# Minibinder recognition of a DUF4440 protein

The target was a DUF4440 domain-containing protein from Bacillales.

Target sequence: MSNQEDLKAIGTLFARLNDAWNKGDGEAYGNCFTEDADYVTFLGQHLKGRKQIADVHQMLFNGPLKGSVLEYSSLSDLQPRFIAPDAAIVHAIGEVRLAEQAYDPNDRGSINTNVVVKQKGEWKLTAFHNCRIQPMPQGKR

Starting binder: SSSRAEELIIRIYEALAFLMVAMKDSDDENIKRKLKRFKRKLDRMYERFAEDPDGVSLEEVEEYEEELRRIAREQ

The two are predicted to dock like this:
């Protein structure tokens, strides 16, 4: 029952996360996370806390990710799995496309495992673990 | 290929960003200055890459990764 409003709120949270990326706004991106969140990038860097998440992403948005677009393939149909009334696991599949390079966008797909928590009536990410979806080996399987 | 070089460039920027954020509150002004200098060099290389991805080899990018590792180890 309470899960219906929570499902909607979690969907909104991920839409905010996506929008912050697409605006290149590191502070807005970090604000989707709890103050003590853990964030693992697709290259295995472990960022600790909202401030590191925000600051690292702002530097990337000012450099190699400037103008990039993050597109989650299933924002309207996330399937959160509630592990407690105020905690859920969410898997999201997304793609980052770079703005200004001759680049193969098929190398930007990722799946991330997220833990989201409800604190003081608001859902936020408290764990984010990204994994790049890798193409099949060239030539042979 | 340019795909592998770009992935490594992003990795270098990610590591640099982590180090610069980690050192933000440090009293070690020497490391902060080295990281800022490194960032300027990295930015110039990335501008070349953005203009012509085939004009920057993976080996050239690897030299930047090695330099950042040296700076990080001097801690």

Binding was never measured; all structures and outcomes described here are computational predictions.

## Helix 1 and the target's loops

With Y13G+V21I, predicted binding was essentially unchanged, and the starting sequence remained the parent. Glycine gave up most of the tyrosine's contact with target P64, while isoleucine kept target D55 and V56 but lost Q52. New contacts elsewhere, including binder I10 against target F42, may have compensated.

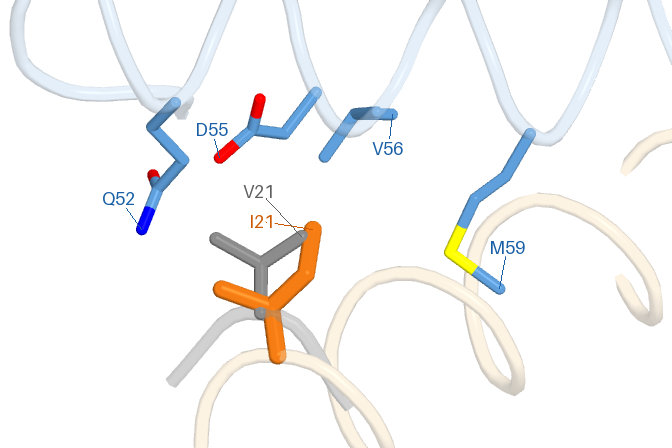
V21I beside target Q52, D55, V56 and M59, with the old side chain gray, the new one orange and target residues blue. These views use one predicted model apiece and draw its polar contacts as dashes; a bond that most other predictions lack is treated as absent in the text.

E6S+R11Q was predicted to bind better and became the parent. Binder E6 had rested on target L98, which serine only grazed. Glutamine kept the arginine's contact with target L43 and added F42, although binder E14 lost its hydrogen bond to target T41. Removing charges beside nonpolar residues may have helped, but neither mutation was tested alone.

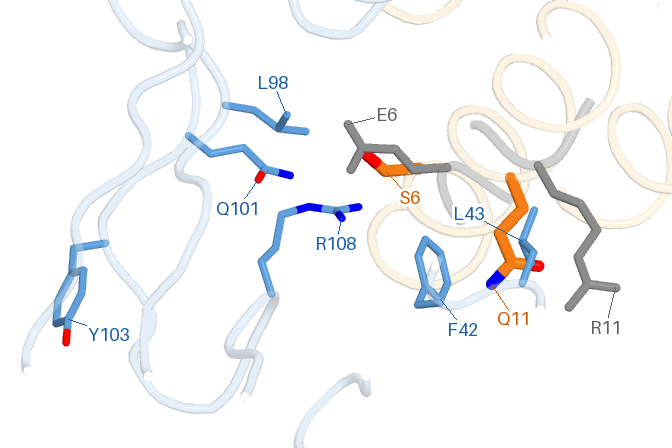
E6S+R11Q with target F42, L43, L98, Q101 and R108.

E7Y+K24R weakened the modelled interaction and was dropped. Binder E7 had formed salt bridges with target R108 and R132; tyrosine instead lay against R132 and hydrogen-bonded to target S110. Binder R24 preserved the salt bridge to target D55, and the binder shifted position. Losing the acid between two arginines was the likeliest cost.

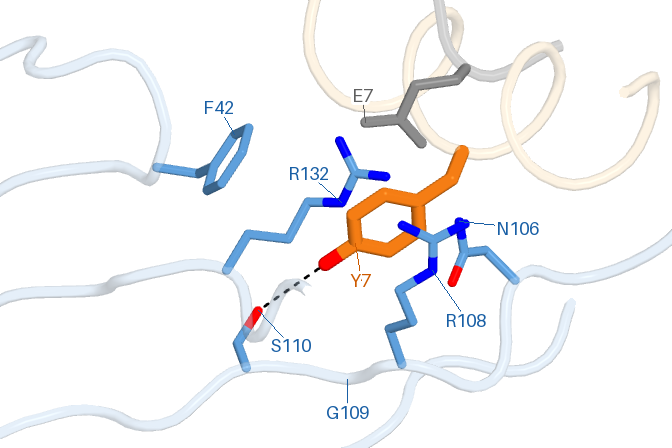
E7Y among target F42, R108, S110 and R132.

For E7Y+Y13M, predicted binding was greatly reduced, so the parent stayed. The design could not be placed reliably on the target, leaving its contacts unknown. It again lacked the acid that paired with the target arginines, and also the ring that had covered target P64, but the two effects could not be separated.

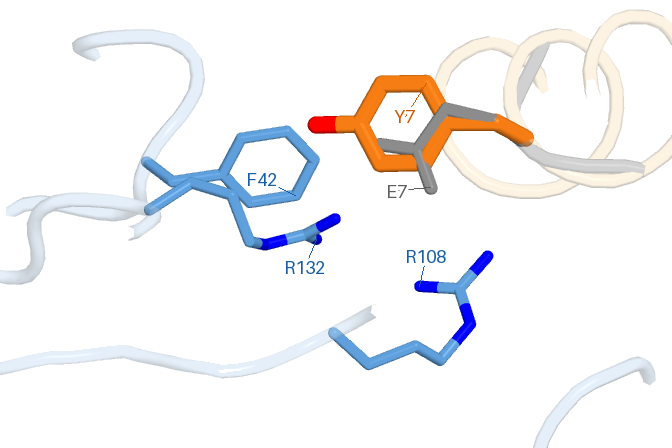
E7Y laid onto the parent's pose, near target F42, R108 and R132.

## Around target M59, P64 and L43

M20Q+A50S was predicted to bind worse and was set aside. On helix 1, glutamine still touched target M59, but a polar amide probably suited that nonpolar side chain less well than methionine had. On helix 2, serine lost the alanine's marginal contact with target E100.

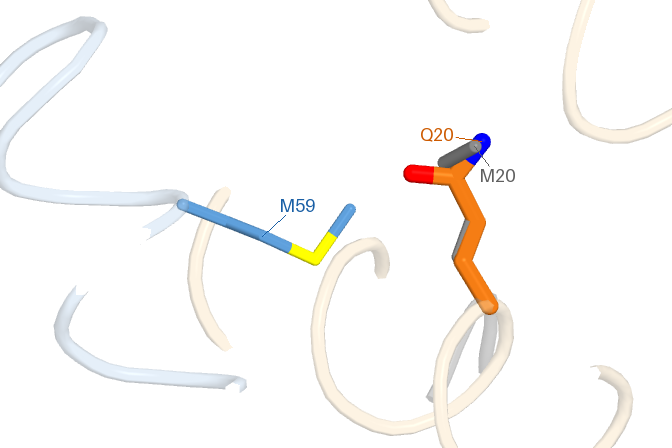
M20Q next to target M59.

Y46L improved predicted binding and was carried forward. From helix 2, tyrosine had leaned on target P64, whereas leucine met both G63 and P64. The shorter, branched side chain plausibly fitted more closely against this loop, where glycine leaves the backbone exposed and proline offers a nonpolar ring.

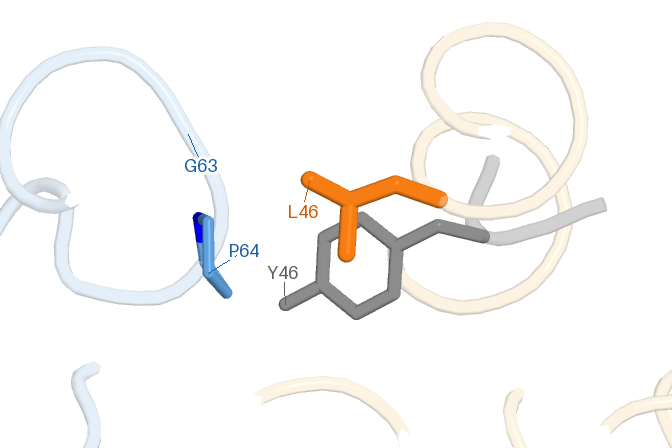
Y46L beside target G63 and P64.

The modelled interaction grew stronger with E14Q+L42I, which became the parent. On helix 1, E14 had contacted target L43 and L60, and glutamine extended this to T41 and F42. A neutral amide is generally cheaper to bury among nonpolar groups than a carboxylate. Binder residue 42 had no stable target contact before or after, though an indirect contribution remained possible.

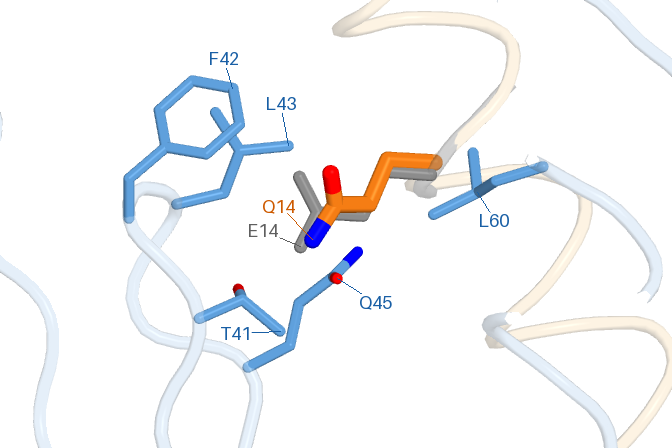
E14Q among target T41, F42, L43, Q45 and L60.

I10V+F49S left predicted binding about the same and was not kept. Although smaller than isoleucine, valine on helix 1 still reached target P64, L65 and L98, suggesting some latitude in size at this hydrophobic patch. Neither phenylalanine nor serine at binder position 49, on helix 2, engaged the target consistently.

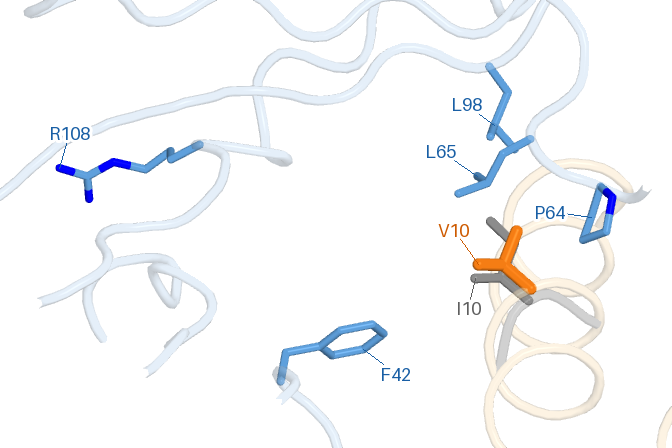
I10V with target F42, P64, L65, L98 and R108.

K39H made no appreciable difference to predicted binding, and the parent was retained. Histidine on helix 2 lay against target M59 as lysine had, and binder L16 joined that contact. The position apparently supplied a packing surface, with little need for a full positive charge.

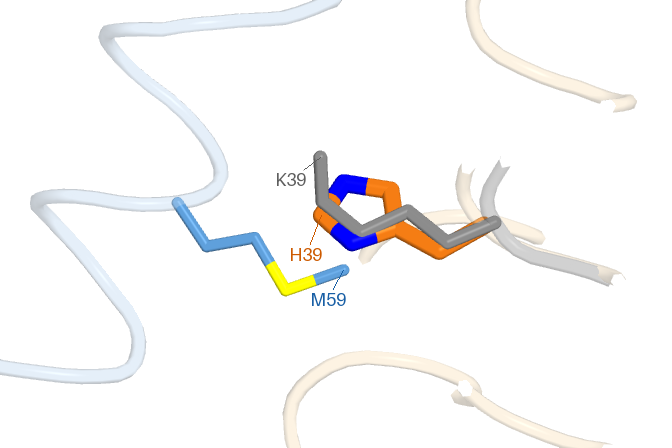
K39H next to target M59.

The Y13R+F49H design was predicted to bind much worse and was discarded. Binder Y13 had covered target G63 and P64, while binder F49 lay outside the interface. No dependable arrangement of the new complex emerged. Since glycine at 13 and serine at 49 had been tolerated, introducing a charge beside the target loop seemed a likelier cause than losing either original ring.

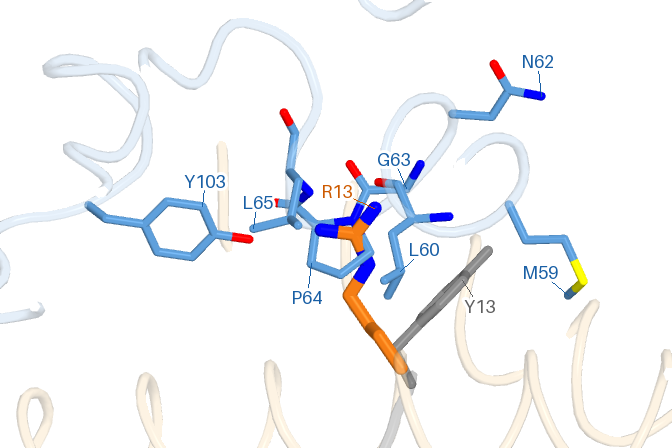
Y13R laid onto the parent's pose, near target M59, L60, G63, P64 and L65.

With Q11V+A50I, the modelled interaction held steady, and neither mutation was adopted. Valine contacted target F42 and L43 just as glutamine had, so the amide appeared dispensable. Binder residue 50 still made no lasting contact. Elsewhere, binder Q14 gained a hydrogen bond to target Q45, while binder I10 lost touch with target L65.

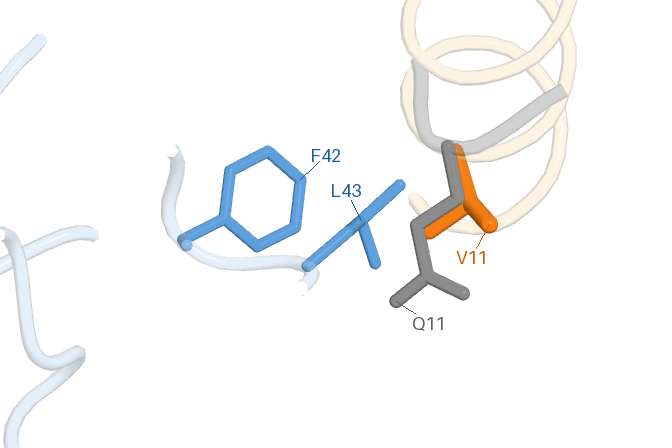
Q11V beside target F42 and L43.

L46K+F49Y sharply reduced predicted binding and was rejected. Lysine kept the leucine's contact with target P64 but lost G63, and binder I10 and K39 parted from target L65 and M59, respectively. Binder residue 49 remained outside the interface. A charge against the proline loop was again a plausible cause, although the paired mutation left this unproven.

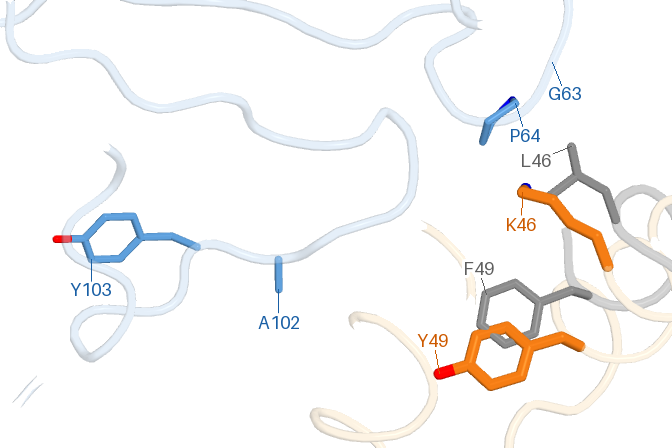
L46K+F49Y with target G63, P64, A102 and Y103.

## The polar rim and outer surface

The modelled interaction became much weaker with E7D+A15E+K39R, and the parent stood. Aspartate retained the salt bridges to target R108 and R132 but sat near the like charge of target D107. At binder position 15, alanine had brushed target L43 and Q45, and glutamate brushed only Q45. Binder R39 still met target M59, while binder Q11 and V21 lost target F42 and V56, respectively. Repulsion and looser packing may both have contributed, but no single mutation could be blamed.

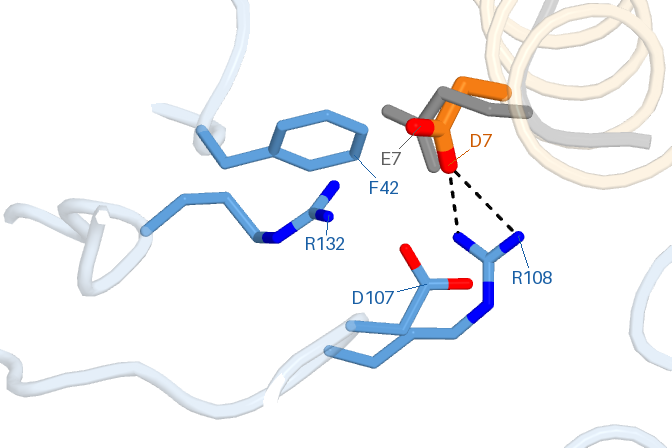
E7D among target F42, D107, R108 and R132.

A50K was predicted to bind about as well as the parent, which stayed in place. Where alanine had made no persistent contact, lysine reached from helix 2 to hydrogen-bond with the backbone of target G63. Such a bond may yield little when water can satisfy the same groups.

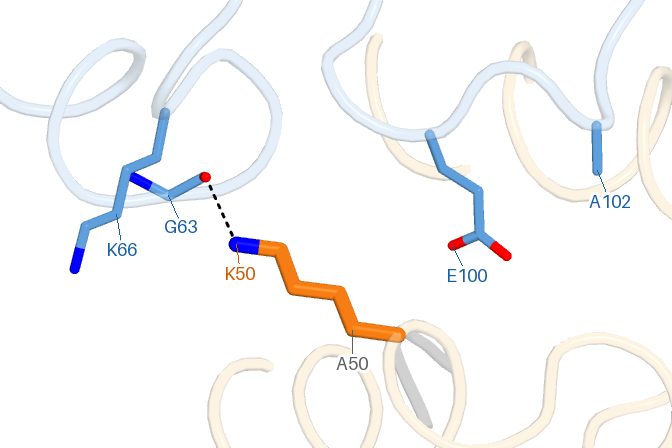
A50K near target G63, K66, E100 and A102.

Predicted binding improved with A15S+M45L+A50K, and all three mutations were kept. On helix 1, the serine hydroxyl turned a glancing contact with target Q45 into a hydrogen bond, although binder Q14 lost target F42. Binder K50 only skimmed target G63 and K66, and residue 45 on helix 2 stayed outside the interface. Because A50K alone had been neutral, serine was the most direct explanation, though an effect of M45L within the binder could not be excluded.

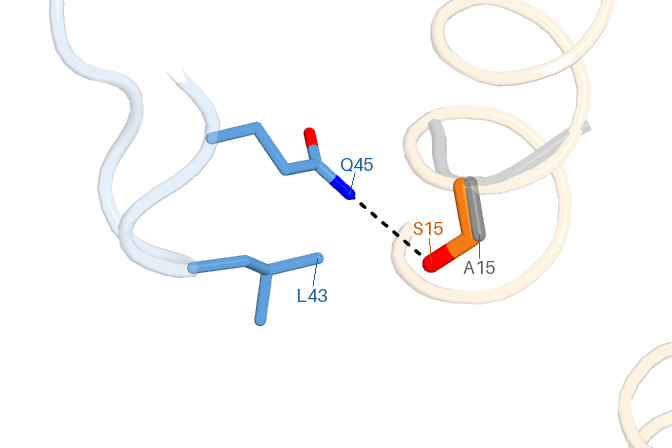
A15S beside target L43 and Q45.

E51A+E62R left predicted binding effectively unchanged and was not carried forward. These binder positions, on helices 2 and 3, had no sustained target contact in either form, which probably explained why their charges mattered so little.

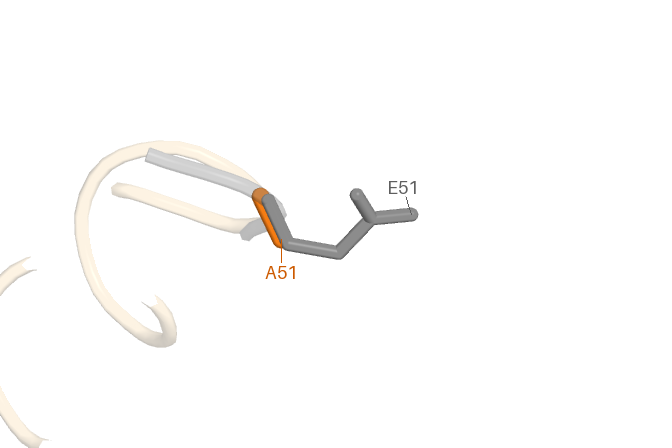
E51A, with no target residue near enough to be drawn.

## The interface as a whole

The best design combined E6S+R11Q+E14Q+A15S+L42I+M45L+Y46L+A50K. It was predicted to bind much better than the starting binder, and its interface was modelled with confidence.

Final binder: SSSRASELIIQIYQSLAFLMVAMKDSDDENIKRKLKRFKRKIDRLLERFKEDPDGVSLEEVEEYEEELRRIAREQ

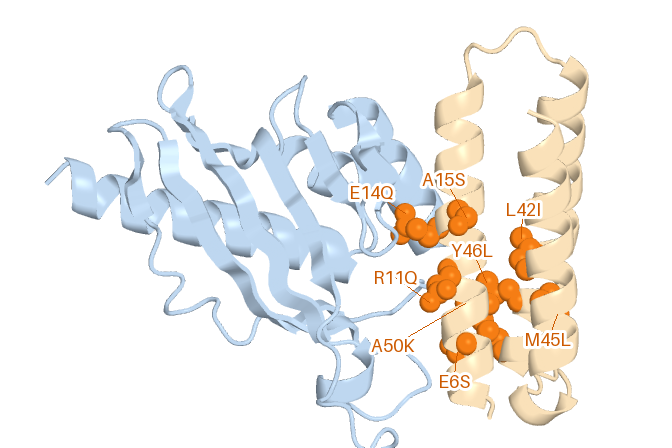
The final complex, with the target pale blue, the binder pale orange and side chains that differ from the start as orange spheres.

The predictions favored a largely uncharged face on binder helix 1, with glutamate at position 7 to pair with target R108 and R132. Neutral residues suited the region around target L43: glutamine or valine at binder position 11, glutamine at 14, and serine at 15 to hydrogen-bond with target Q45.

Nonpolar packing carried most of the remaining interface. Binder I10 and Y13 met the target's P64 loop, binder A17, M20 and V21 covered the helix bearing target V56 and M59, and binder F18 lay on target Q45 and L47. On helix 2, lysine or histidine served at position 39, while leucine at 46 gave the only predicted gain isolated to one mutation.

The predictions disfavored designs that replaced binder E7, put a positive charge at 13 or 46, placed an acid at 15 or made 20 polar. Each of these cautions came from combined mutations and therefore remained an inference.